Side-chain swaps in a minibinder for a Salmonella protein

The target is a tetratricopeptide repeat protein from Salmonella enterica.

Target sequence: NILGYFYLNGKRGIKRDLQKGVQWYELAAAQGNADALINLGEIYYSGTQAPLDYARAFEFFDRAAKMGKSRALNYLAWMYTNGQFVDTDCRKAAELFAQGRTSFADDPHFQVTCEKDRQARAEAVAMREK

Starting binder: SEKKKKKIKKQIKAAEAMLVKLKAELKEAEEASGGGDDDKDLIAMLKQRIQNNTQLLAELKAAQ

Predicted complex (target, then binder):
Amino acid sequence: NILGYFYLNGKRGIKRDLQKGVQWYELAAAQGNADALINLGEIYYSGTQAPLDYARAFEFFDRAAKMGKSRALNYLAWMYTNGQFVDTDCRKAAELFAQGRTSFADDPHFQVTCEKDRQARAEAVAMREK
Amino acid sequence: SEKKKKKIKKQIKAAEAMLVKLKAELKEAEEASGGGDDDKDLIAMLKQRIQNNTQLLAELKAAQ
Repeated sequence: NILGYFYLNGKRGIKRDLQKGVQWYELAAAQGNADALINLGEIYYSGTQAPLDYARAFEFFDRAAKMGKSRALNYLAWMYTNGQFVDTDCRKAAELFAQGRTSFADDPHFQVTCEKDRQARAEAVAMREK
Repeated sequence: SEKKKKKIKKQIKAAEAMLVKLKAELKEAEEASGGGDDDKDLIAMLKQRIQNNTQLLAELKAAQ
């Protein structure tokens, strides 16, 4: 796990090597290391150390969240808030934040985004009931 | 419309106030950090919220 960090960041005299860093994290994840899953998710979520891939980020965060990691639950909640890989679903986002024991109800980003989502869902429901 | 313009201005002020608060909280968290998992979770969350609200602010100002 620490070796993966060093390969990705080129620290302690270890040459930066994205492929080796990812390989070490995947090995740790296969052994049930939820922190390795979060680190893999962050790599693909940020797009700074590897090409951005929200689908892979979501998969890794989902696996870590099933192991009870609050940080993964928060990343999933933000992905549902922002519509990253998944359609925006602010009810699901709020559930995931509550699971992670956080609340962002007064966060302006969450409020504005989720007001738009709530309005869009109400319009969709009204059209189906015609 | 005037209602929409007032709402956007209120949202801009709220985003600006939140960013000031989050940046101060991030600075305090980084200075107090012992490197534990709970410290990493807090710092990551604050950075994500700062990024989110910075993007929101840019979008609101463009819509103004």

All structures and binding effects here are predicted by computer, not measured in a laboratory.

The first design pairs Ala15Glu with Asp41Ile. The binder's helix 1 residue Ala15 grazes the target's Pro108, and Asp41, in helix 2, rests against the target's Arg71. Is the pair predicted to be neutral for binding?

Result: No, it is very detrimental. No reliable pose emerges, and either swap could be responsible.

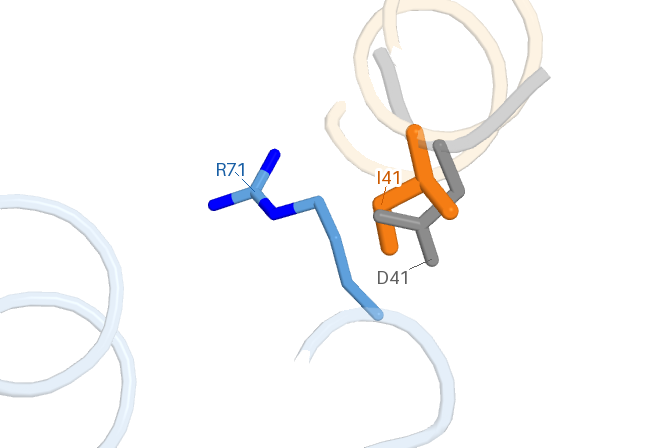
Asp41Ile, overlaid on the earlier pose near Arg71, with the old side chain gray, the new one orange and target residues blue. In every panel, a dashed line is a polar contact in that particular model; only those that persist from model to model count as bonds in the text.

Next come Asp41Asn and Asn53Phe. In helix 2, Asn53 hydrogen-bonds to the target's Asp107 and His109 backbone. Is this variant expected to bind worse?

Result: Yes, far worse, with no dependable placement. Phenylalanine's side chain cannot make those bonds, though Asp41Asn may also contribute.

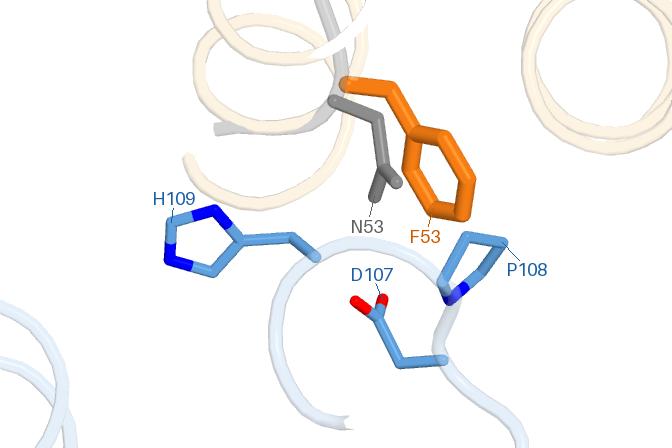
Asn53Phe, overlaid on the earlier pose near the target's Asp107, Pro108 and His109.

Lys40Arg changes a helix 2 residue that brushes the target's Arg71, while Asn53Gln lengthens the hydrogen-bonding amide. Are they a predicted help, a hindrance, or neither?

Result: A major hindrance, leaving the pose uncertain. Glutamine may overreach asparagine's partners, but the swaps are not separated.

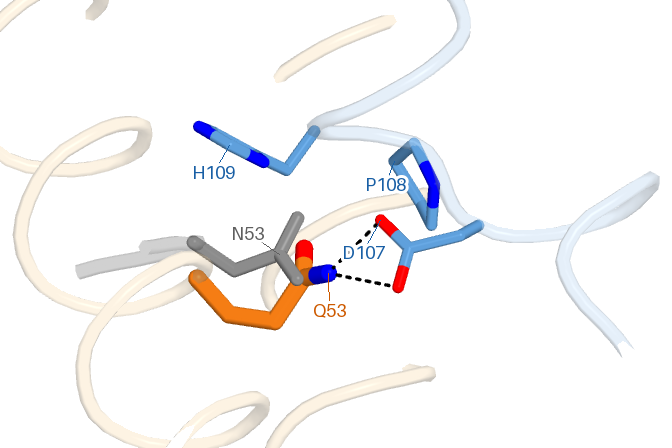
Asn53Gln with the target's Asp107, Pro108 and His109.

Asp41Tyr puts an aromatic ring where aspartate meets the target's Arg71. Any predicted binding benefit?

Result: Yes, and this becomes the running best. Tyr41 lies against the target's Arg71 and Tyr75 and hydrogen-bonds to its Asn74, while the binder's Asp38 gains a salt bridge to Arg71. A ring with a polar tip seems to suit this partly aromatic, partly polar patch.

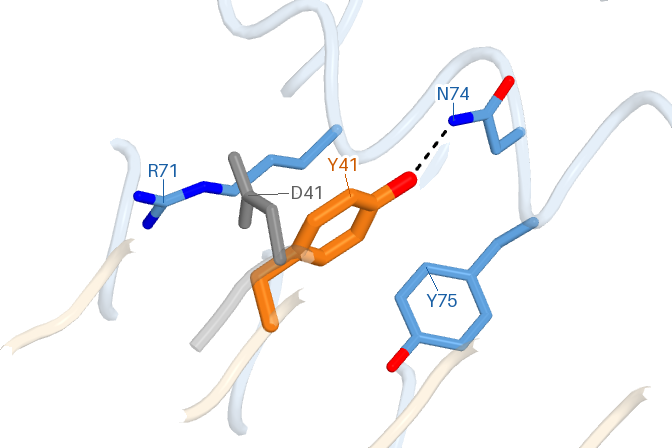
Asp41Tyr with the target's Arg71, Asn74 and Tyr75.

With Tyr41 kept, Asn53His replaces the amide bonded to the target's Asp107 and His109. Is it expected to enhance or reduce affinity?

Result: To reduce it. His53 keeps the backbone bond and touches the target's Pro108 and His109, but the Asp107 bond disappears, as does the contact between the binder's Leu56 and Pro108. The ring probably fits less well than the small amide.

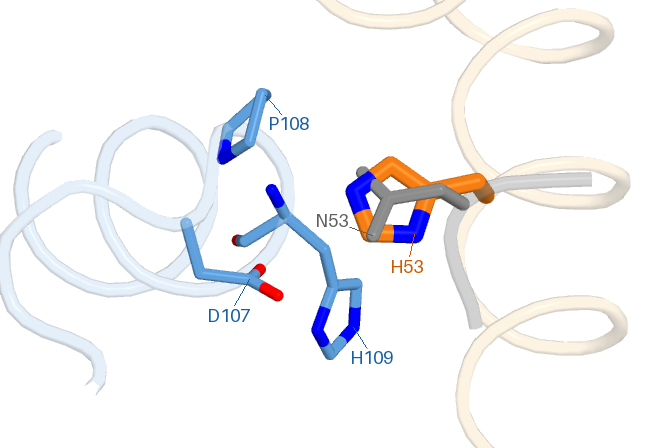
Asn53His with the target's Asp107, Pro108 and His109.

Lys21Glu alters a helix 1 position with no lasting target contact, and Tyr41Asp removes the ring from the target's Arg71, Asn74 and Tyr75. Is the predicted binding worse than the running best's?

Result: Yes, it is worse. Glu21 makes no steady contact either. Asp41 forms a salt bridge with Arg71, but the binder's Asp38 loses its own, and the Asn74 and Tyr75 contacts vanish. Losing tyrosine is the likelier cause.

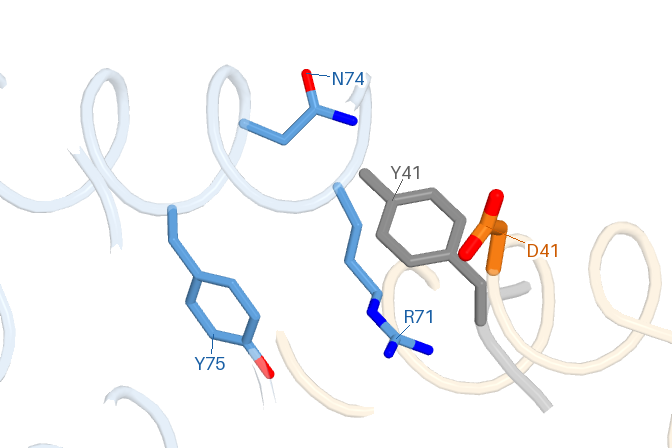
Tyr41Asp with the target's Arg71, Asn74 and Tyr75.

Arg49, in helix 2, leans on the target's Phe104 and forms a salt bridge with its Asp107. Is Arg49Tyr neutral in the prediction?

Result: No, it is severely detrimental, and no trustworthy pose remains. Tyrosine offers packing surface but no positive charge, suggesting that the salt bridge matters.

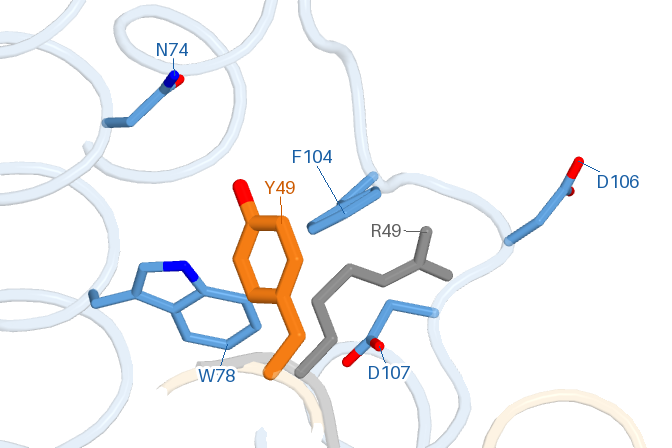
Arg49Tyr with the target's Trp78, Phe104 and Asp107.

Asp38Asn neutralizes the helix 2 residue paired with the target's Arg71, and Lys40Arg changes one that now lacks a stable contact. Is this variant expected to bind worse?

Result: No, better, and both swaps stay. Asn38 only skims Arg71, but Arg40 gains a hydrogen bond to the target's Asn39 and a salt bridge to its Glu42. These may outweigh Arg40's closeness to the positive Arg71, though neither swap is tested alone.

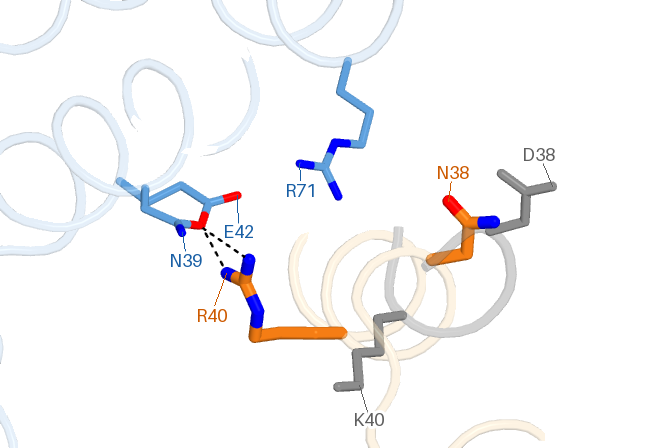
Lys40Arg and Asp38Asn with the target's Asn39, Glu42 and Arg71.

Gln11Val shortens a helix 1 residue resting on the target's Val112, and Tyr41Phe removes the hydroxyl from the residue bonded to its Asn74. What is the predicted verdict: help, hindrance, or neither?

Result: A hindrance. Val11 hardly reaches Val112, and the binder shifts, placing Phe41 against the target's Glu42, Tyr45, Phe61, Tyr75 and Trp78. The binder's Lys7 loses its salt bridge to the target's Glu115. The hydroxyl may help fix the pose, but Val11 could share the blame.

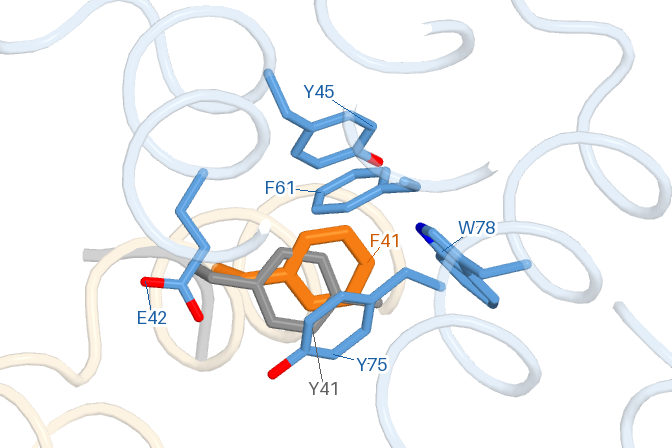
Tyr41Phe, with the old binder overlaid on the new pose, near the target's Glu42, Tyr45, Phe61, Tyr75 and Trp78.

Now take Gln11Arg, beside the target's Val112, with Gln48Ile. In helix 2, Gln48 touches the target's Tyr45 and Trp78 and hydrogen-bonds to that tyrosine. Any modelled binding benefit?

Result: Yes, and both join the running best. Arg11 keeps Val112 and adds a salt bridge to the target's Glu115. Ile48 gives up the hydrogen bond but nestles among Tyr45, Tyr75 and Trp78, an aromatic cluster that plausibly prefers a nonpolar partner. The binder's Asn38 and Asn52 also gain hydrogen bonds to the target's Arg71 and Asn82, respectively. Either swap could drive the gain.

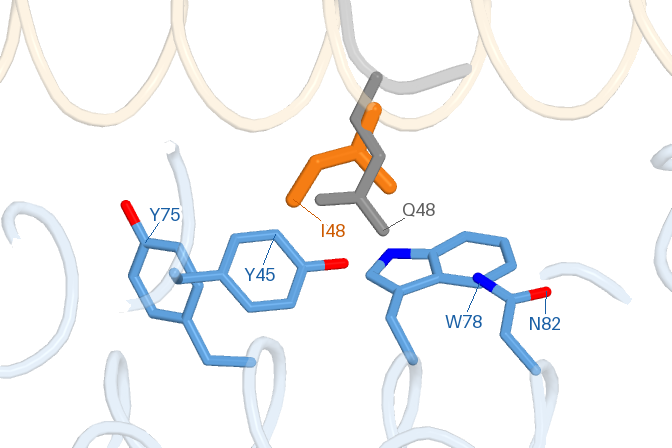
Gln48Ile with the target's Tyr45, Tyr75, Trp78 and Asn82.

Ile48Met changes the residue in that cluster, and Asn52Asp charges a helix 2 residue that contacts the target's Asn82 and His109. Are they expected to raise or lower affinity?

Result: To lower it sharply. Both positions keep their partners, and Asp52 adds a hydrogen bond to the target's Trp78, so the contacts do not explain the drop.

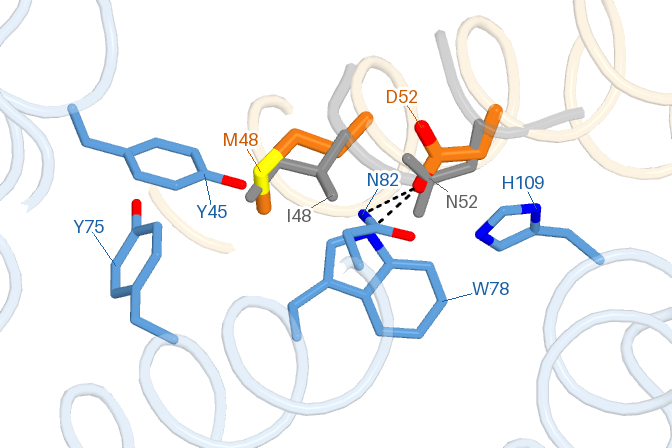
Ile48Met and Asn52Asp with the target's Tyr45, Tyr75, Trp78, Asn82 and His109.

Ala15Val enlarges the residue grazing the target's Pro108, and Asn53Ile replaces the amide bonded to its Asp107 and His109. Is this predicted to bind worse than the running best?

Result: Yes, much worse. Val15 still just grazes Pro108, and Ile53 rests on it with neither hydrogen bond. The binder's Lys7 and Arg11 also lose contact with the target's Glu115 and Val112, respectively. The missing hydrogen bonds are a likely cause, consistent with Asn53His.

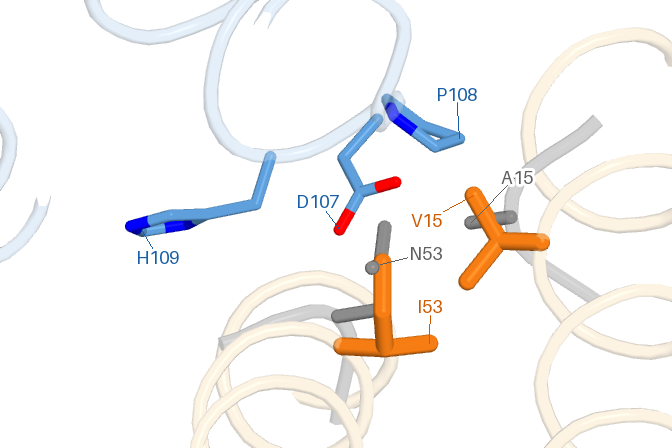
Asn53Ile and Ala15Val with the target's Asp107, Pro108 and His109.

Leu56, late in helix 2, sits against the target's Pro108, His109 and Val112. Is Leu56Trp neutral for computed binding?

Result: No, it is highly detrimental. Trp56 touches the same residues, but both salt bridges to the target's Glu115 are lost, along with Asn53's bond to the His109 backbone. The bulky ring probably pushes its neighbors off the target.

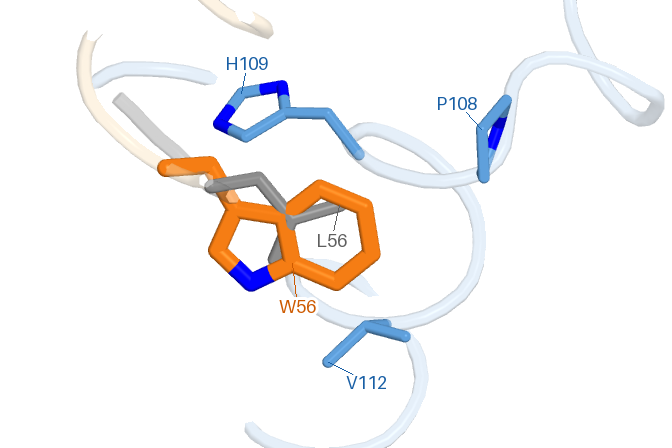
Leu56Trp with the target's Pro108, His109 and Val112.

Tyr41Trp enlarges the ring beside the target's Arg71, Asn74 and Tyr75, while Met45Asn alters a helix 2 residue lying on Tyr75. Is this variant expected to bind worse?

Result: Yes, worse. Trp41 touches Arg71 and Asn74 without the hydrogen bond, Asn45 bonds to the target's Trp78, and the binder's Asn38 loses its bond to Arg71. Neither new residue covers Tyr75, which may explain the decline.

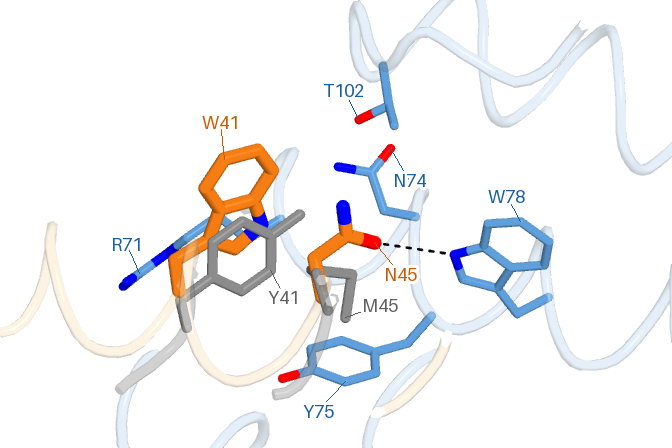
Tyr41Trp and Met45Asn with the target's Arg71, Asn74, Tyr75 and Trp78.

Tyr41Leu takes the ring away from that same patch, and Asn52His adds one beside the target's Asn82 and His109. Does the prediction call them a help, a hindrance, or neither?

Result: A large hindrance. His52 keeps both partners and adds the target's Trp78, which the binder's Ile48 loses. Leu41 touches the target's Ile38 in place of all tyrosine's partners, a plausible but unproven cause.

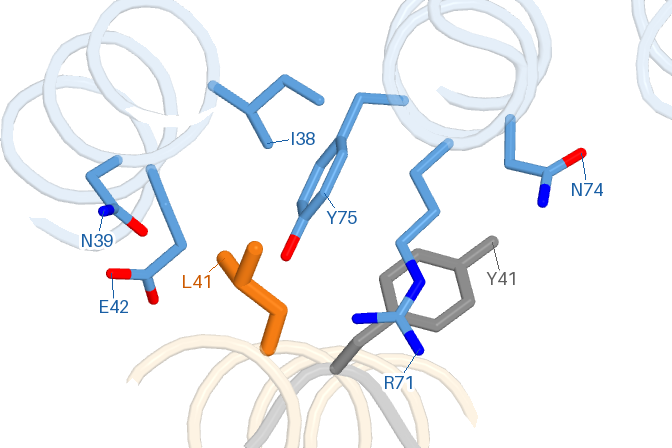
Tyr41Leu with the target's Ile38, Arg71, Asn74 and Tyr75.

Ala44Val enlarges a helix 2 residue that skims the target's Glu42 and Tyr75. Arg49Leu replaces the arginine touching its Trp78, Phe104 and Asp107. Any predicted binding benefit?

Result: None. The pair is a serious liability, with no credible pose. Leucine cannot form the Asp107 salt bridge, although crowding by Val44 is also possible.

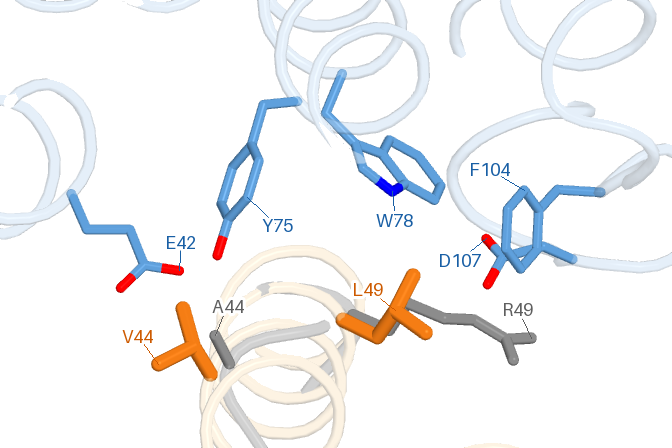
Arg49Leu and Ala44Val, overlaid on the earlier pose near the target's Glu42, Tyr75, Trp78, Phe104 and Asp107.

Ala14Gln lengthens a helix 1 residue resting on the target's Pro108, and Arg49Met offers a long, uncharged chain beside its Trp78, Phe104 and Asp107. Are they expected to enhance or reduce affinity?

Result: To reduce it greatly, again without a reliable pose. Gln14 may contribute, but every uncharged replacement tried for Arg49 has ended this way.

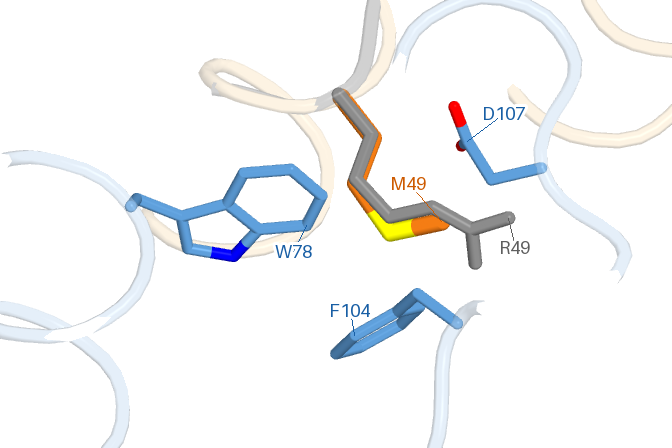
Arg49Met, overlaid on the earlier pose near the target's Trp78, Phe104 and Asp107.

The best design overall carries Gln11Arg, Asp38Asn, Lys40Arg, Asp41Tyr and Gln48Ile. It is predicted to bind far better than the start, with a confidently modelled interface.

Final binder: SEKKKKKIKKRIKAAEAMLVKLKAELKEAEEASGGGDNDRYLIAMLKIRIQNNTQLLAELKAAQ

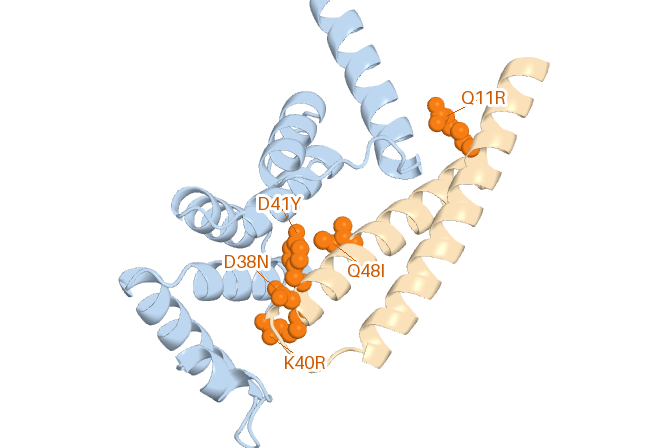
The final complex, with the target pale blue, the binder pale orange and the changed side chains as orange spheres.

The predictions favor a binder whose helix 2 carries most of the interface. Single swaps support Tyr41 for packing and hydrogen bonding at the target's Arg71, Asn74 and Tyr75; positive Arg49 and the small amide Asn53 at its Asp107 and His109; and medium-sized, nonpolar Leu56 over its Pro108 and Val112.

With less certainty, because the swaps came in pairs, they favor nonpolar Met45 and Ile48 against the target's aromatic cluster, neutral Asn38 and Asn52 near its Arg71 and Asn82, and Arg40 and Arg11 near its Glu42 and Glu115. They argue against removing the charge at binder position 49, replacing Tyr41 or Asn53, and adding tryptophan's bulk at position 56.